Designing a minibinder against MshK

The starting design is a 94-residue minibinder that sits against the strands and neighbouring loops of its target, the MSHA biogenesis protein MshK from Pseudomonadota. Every structure described here, like every gain, loss or neutral effect, is a computational estimate rather than a measurement.

Target sequence: MPRTARFLAPLLLSALLAGPALAADAAAEKDPLRAVLLESKEKNRGVAIHANGLSINAVVVSVDERYVVARSQQSSRIVIRLDRIDGVSAFF

Starting design: GRRVKVFYDKDLDILFGRYEGDRDEPGIEKKAAEQMFFKFDPKTKKLSSINVFNASDFSDKQIKKAIKYIIDIFENHEGLTIEEATPFLGFELN

Co-folded model of the target and the binder:
Amino acid sequence: MPRTARFLAPLLLSALLAGPALAADAAAEKDPLRAVLLESKEKNRGVAIHANGLSINAVVVSVDERYVVARSQQSSRIVIRLDRIDGVSAFF
Amino acid sequence: GRRVKVFYDKDLDILFGRYEGDRDEPGIEKKAAEQMFFKFDPKTKKLSSINVFNASDFSDKQIKKAIKYIIDIFENHEGLTIEEATPFLGFELN
Repeated sequence: MPRTARFLAPLLLSALLAGPALAADAAAEKDPLRAVLLESKEKNRGVAIHANGLSINAVVVSVDERYVVARSQQSSRIVIRLDRIDGVSAFF
Repeated sequence: GRRVKVFYDKDLDILFGRYEGDRDEPGIEKKAAEQMFFKFDPKTKKLSSINVFNASDFSDKQIKKAIKYIIDIFENHEGLTIEEATPFLGFELN
């Protein structure tokens, strides 16, 4: 194999390895709040969402740029502003 | 006194303890043990529920211990306030 082909192959492999998994890891580092909320959705497991000094038990249904939509034991739809969340507790 | 309900919600993976007829309202949370939290009504400051998160992680023995503790708190310390709660925080599930 020519040396130029070996050089190009490692570069192409690096590009392929920088796929969705690496992008998700980098996004989690920059926005860990959004990341844990999305993990609740993915795993379908409850978290405690802390907002305005109160704790809300819910499973996340969706996360967009401004809002979290979740469900609780007695409510099929809870909508919380992302910028009003103080924190999230998860145990998965 | 009021009847205590302890039940597992498989959709949230949370073991809930509270008085029968009460709902899972937002509240002030205090950690009582690993994954076990007391929740207090923000208006009355009284204990409204005890919740064990990710309850499927625990063995049957640990769950039975948690249930027993939850029932004891609600039956023997009715109206426990957030200010009175300190002696009950630090419970051991293991």

Residues belong to the binder unless marked as the target's. Backbone hydrogen bonds join L12 to target G46 and G27 to target S55. D13 forms a salt bridge with target R45, D24 hydrogen-bonds to target N57, and Q35, F37 and N54 gather around target F91. Each mutant is compared with the template, the best design so far.

The predicted affinity of the D24Q, F37Y mutant comes out behind the template's. Originally, D24 hydrogen-bonds to target N57 and, through its backbone, to target Q74, while F37 rests against target F91. The mutant cannot be placed reliably on the target, so its contacts are unknown, and neither mutation can be blamed alone.

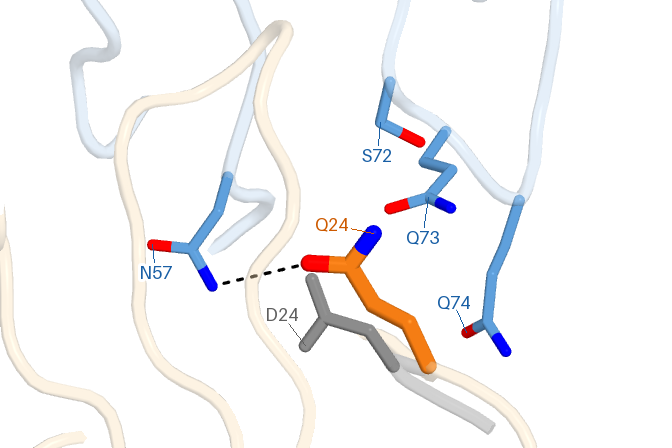
D24Q, with the old side chain in gray, the new one in orange, and target N57, S72, Q73 and Q74 in blue. In every panel, a dashed line is a polar contact in that particular model; a bond that most other predictions lack is treated as absent in the text.

A change is made to a binder loop, Q35N, and predicted binding stays about the same. The shorter amide still reaches target F91. Elsewhere, E29 loses its hydrogen bond to target S55 at no evident net cost. The template is kept, as it is after any tie or loss.

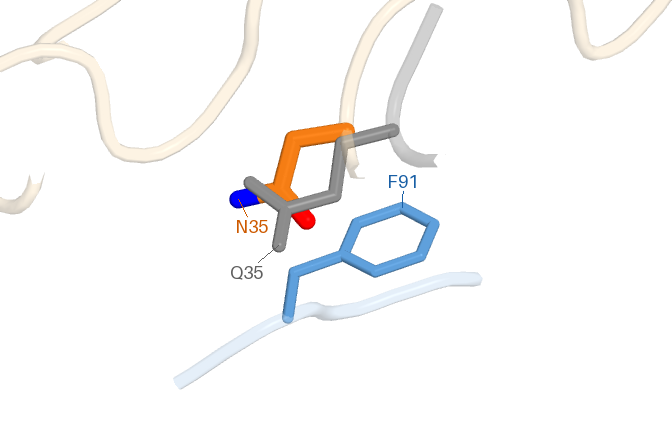
Q35N beside target F91.

In a word, the prediction for F7N is neutral. The ring on the first strand lies against target Q73, which asparagine only grazes. D9 picks up a hydrogen bond to that same glutamine, perhaps making up the difference.

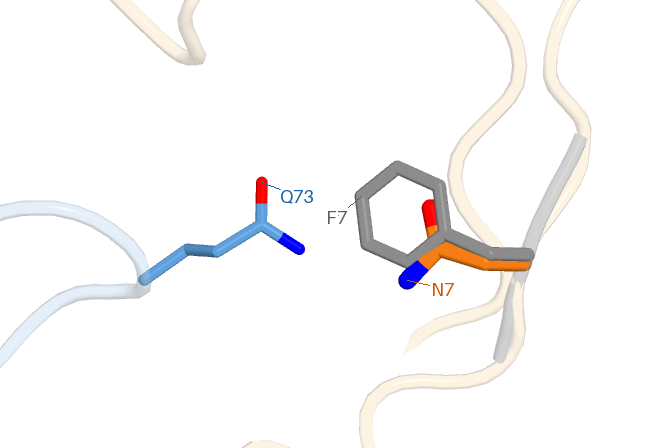
F7N beside target Q73.

Put simply, D9L is expected to make the binder stick less tightly. D9, also on the first strand, hardly meets target Q73, and the mutant has no dependable pose. Leucine cannot hydrogen-bond as aspartate can, but so faint an original contact leaves the loss unexplained.

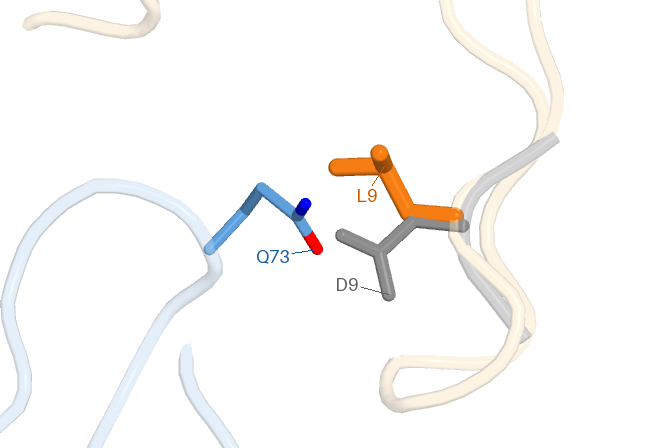
D9L beside target Q73.

The E25F mutant is modelled as a worse binder than the template. This loop glutamate only brushes target S55 and Q74. With phenylalanine the placement becomes uncertain; a rigid aromatic ring may suit this polar edge poorly, though no contact shows it.

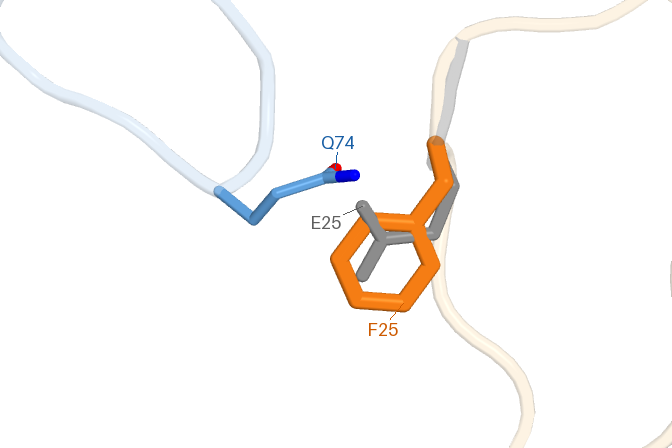
E25F near target Q74.

Set against the template, N54T comes out about even in computed affinity. Threonine keeps this loop in contact with target R45 and F91 but gives up asparagine's hydrogen bonds to both. Those bonds appear dispensable in this setting.

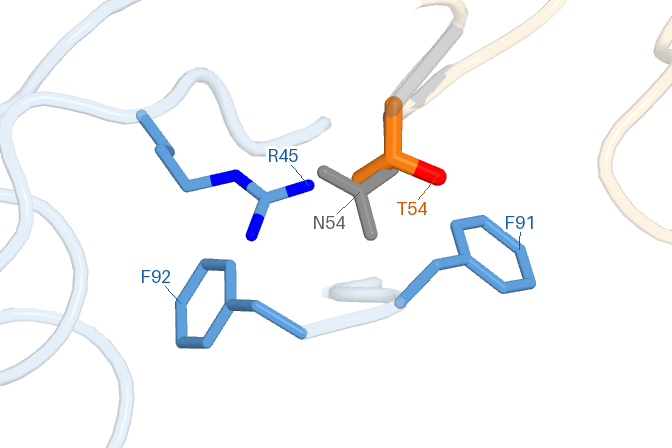
N54T with target R45, F91 and F92.

Near the binder's C-terminus comes L93I, and the predicted outcome is essentially no change. Neither leucine nor its isomer makes lasting contact with the target, so the interface has little to gain or lose.

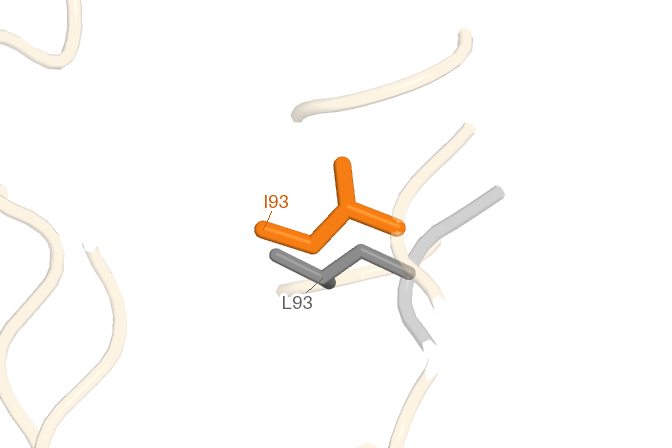
L93I, with no target residue near enough to show.

Summed up in a word, the prediction for Q35R with N54A is better. Both positions still lie against target F91, although alanine drops the asparagine's hydrogen bonds and its contact with target R45. Elsewhere, D9 gains a hydrogen bond to target Q73, and L12 shifts from target V59 and S72 to target A58. Neither mutation can take the credit alone, and both enter the template.

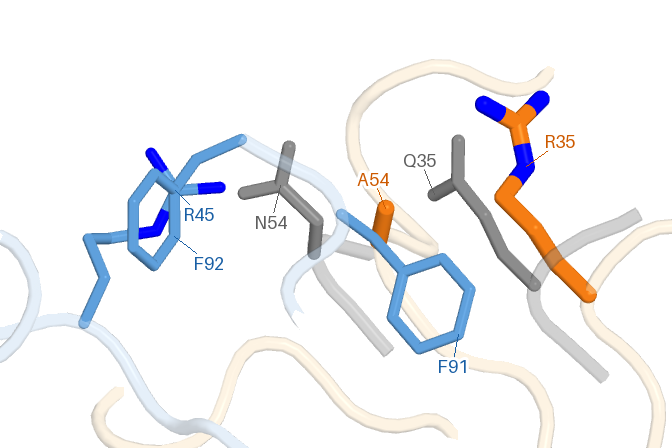
Q35R and N54A with target R45, F91 and F92.

R18F is expected to leave the binder sticking much as before. Arginine on the second strand hydrogen-bonds to target Q73, whereas phenylalanine finds no steady partner. D9 and L12 also let go of that glutamine, but a new hydrogen bond from N51 to target N57 may compensate.

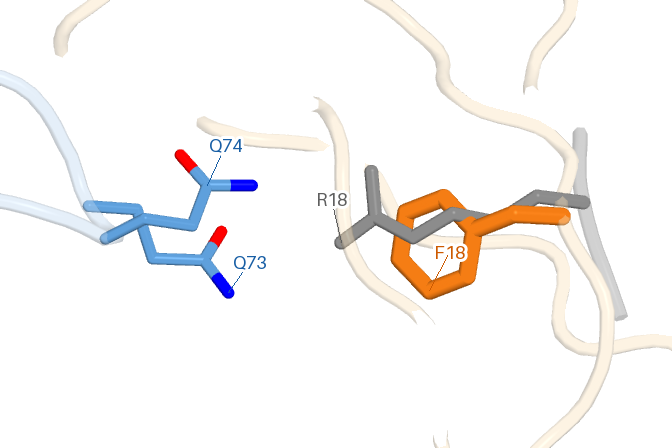
R18F near target Q73 and Q74.

The P26L, I28N mutant is predicted to be a far worse binder than the template. Proline nestles against target L54 and I56, while leucine retains only the latter. N28 adds a hydrogen bond to the backbone of target G53, which isoleucine scarcely reached, but D24 loses its bond to target N57. Proline's rigid ring may help shape the approach to the third strand, though the pair does not isolate that effect.

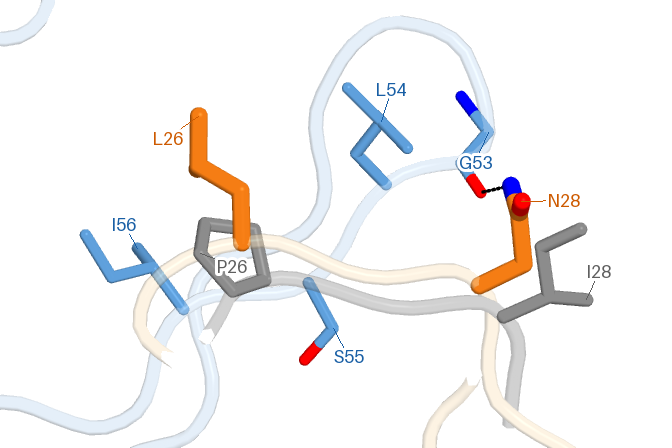
P26L and I28N along target G53, L54, S55 and I56.

The computed affinity of A54S comes out ahead of the template's. Serine keeps alanine's contact with target F91 and adds a hydrogen bond to its backbone, while D11 gains a backbone hydrogen bond to target R71. A compact hydroxyl seems to suit this site. The bond at 54 is probably not the whole reason, since asparagine also made it and fared about like threonine. S54 is carried forward.

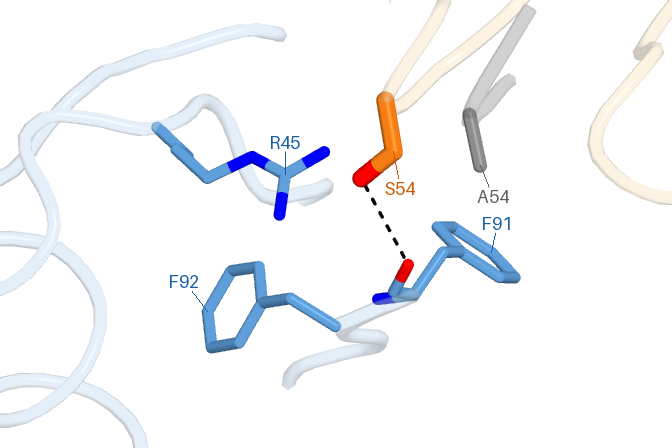
A54S with target R45, F91 and F92.

Two changes are made, F37I and S54E, and the predicted outcome is a steep decline. Isoleucine loses the ring's contact with target F91, and glutamate bonds to the backbone of target F92 instead of target F91. L12 also loses its backbone bond to target G46. The longer, charged side chain may push the binder out of alignment, but either mutation could be responsible.

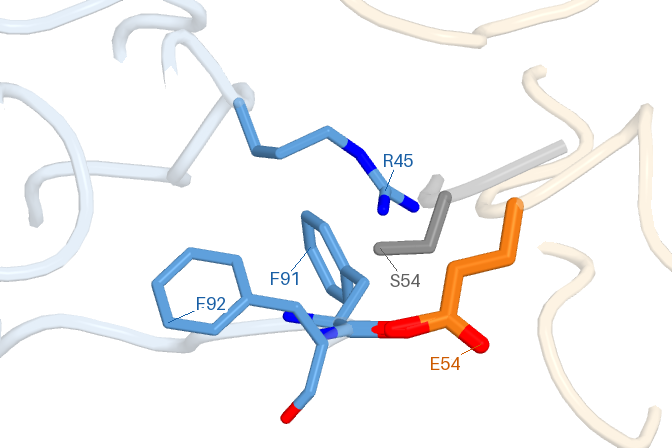
S54E with target R45, F91 and F92.

For E25L, the one-word prediction is neutral. Glutamate skims target Q74 and leucine skims target S55, so neither contributes much. Since leucine is tolerated, the earlier loss with phenylalanine may reflect shape more than the missing charge, although the templates differ.

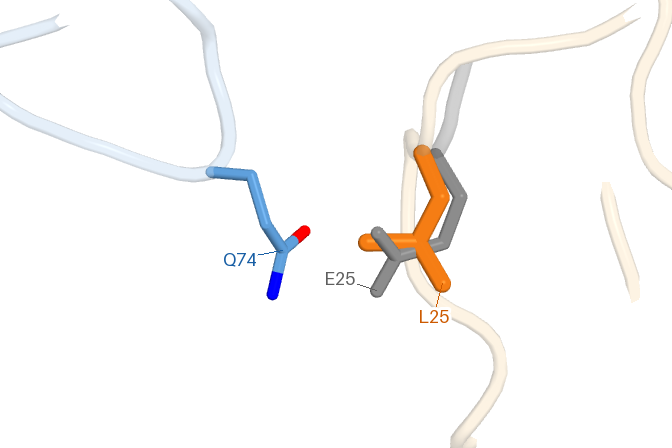
E25L near target Q74.

Put simply, D13L with E29F is predicted to make the binder stick far less tightly. The mutations remove two carboxylates, one salt-bridged to target R45 and the other hydrogen-bonded to target S55, and no trustworthy pose emerges. The lost charge pair and the bulky ring at 29 are both plausible causes.

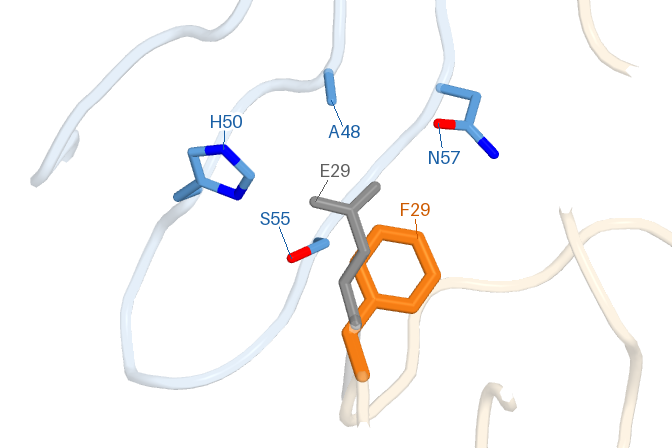
E29F with target A48, H50, S55 and N57.

K39E is modelled as a much worse binder than the template. Lysine on the fourth strand has only glancing contact with target S55 and N57. Glutamate gains a hydrogen bond to target N57, while E29 loses its own to target S55. Another negative charge may disturb a patch already served by D24 and E29, outweighing the added bond.

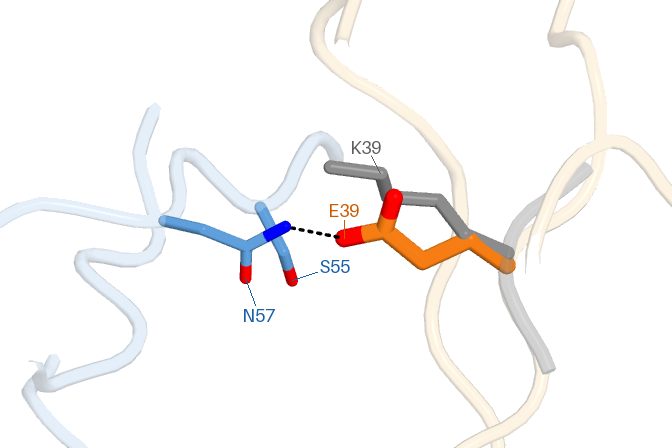
K39E beside target S55 and N57.

Set against the template, E29L with F37A comes out ahead in predicted affinity. Leucine leans on target S55 without glutamate's hydrogen bond, and alanine gives up contact with target F91. Meanwhile D9 and D24 gain contacts with target Q73, and L12 with target A58. Leucine is cheaper to bury than a carboxylate, and removing a ring may let the surfaces settle, but these effects cannot be separated. Both mutations join the template.

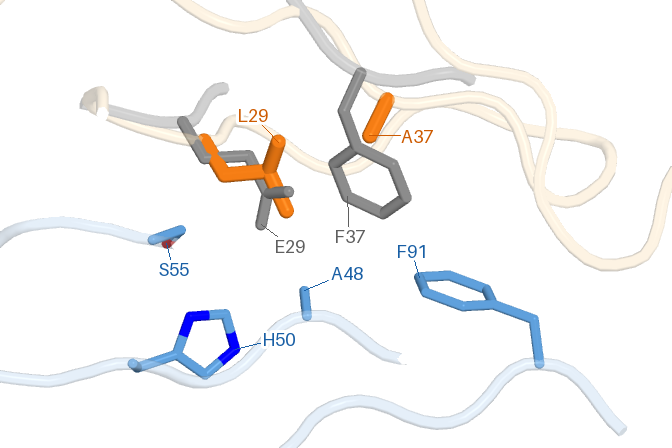
E29L and F37A with target A48, H50, S55 and F91.

The mutation R35N is made, and the computed outcome for binding is an improvement. Arginine places its positive charge close to target R45. Asparagine keeps both the packing against target F91 and the hydrogen bond to its backbone, so relief of repulsion is the likely benefit. This fits the earlier tie between glutamine and asparagine, both uncharged. N35 is carried forward.

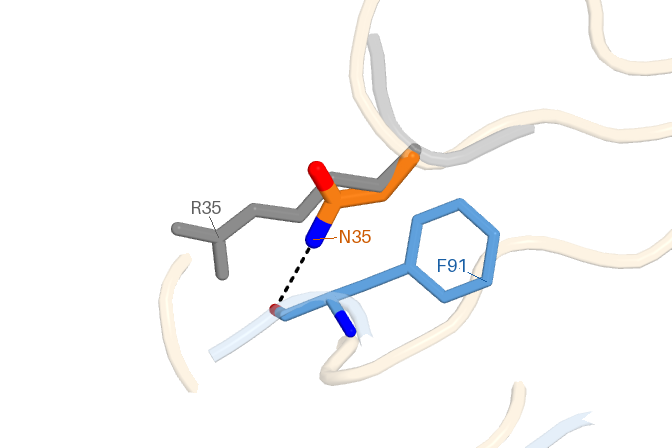
R35N beside target F91.

In a word, D24T is predicted to be neutral. Aspartate hydrogen-bonds to target N57, whereas threonine bonds to target Q74 through both side chain and backbone. Neighbouring E25 now reaches target I56 and the backbone of target N57, suggesting that the loop has another, comparable way to sit. The template keeps D24.

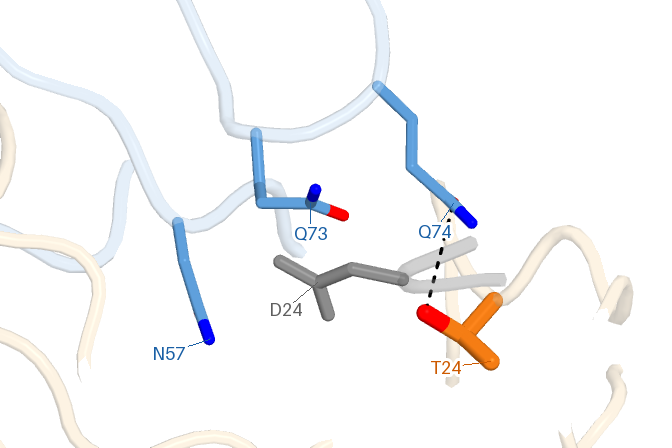
D24T with target N57, Q73 and Q74.

The best design overall carries E29L, Q35N, F37A and N54S relative to the start. It is predicted to bind far better than the starting design, and its interface is modelled with confidence.

Final design: GRRVKVFYDKDLDILFGRYEGDRDEPGILKKAAENMAFKFDPKTKKLSSINVFSASDFSDKQIKKAIKYIIDIFENHEGLTIEEATPFLGFELN

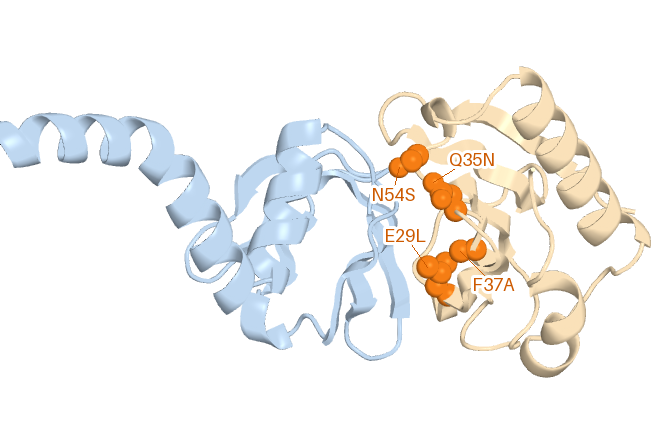
The final complex, with the target in pale blue, the binder in pale orange, and the side chains from E29L, Q35N, F37A and N54S as orange spheres.

The predictions favor a binder that keeps its backbone bonds from L12 to target G46 and from G27 to target S55, with nonpolar packing around them: P26 against target L54 and I56, and F53 against target V47, A48 and F91. Near target F91 they favor compact, uncharged hydrogen-bonding side chains, asparagine at 35 and serine at 54. Leucine at 29 is favored together with alanine at 37. Target R45 is met by the acidic D13 and D57, while positions 7, 18 and 93 tolerate the substitutions tried.

The predictions argue against a positive charge at 35, glutamate in place of K39, leucine at 9 and phenylalanine at 25. They also disfavor the pairs D24Q with F37Y, P26L with I28N, F37I with S54E, and D13L with E29F. Overall, they suggest that this target rewards close fit and compatible charges more reliably than an extra hydrogen bond.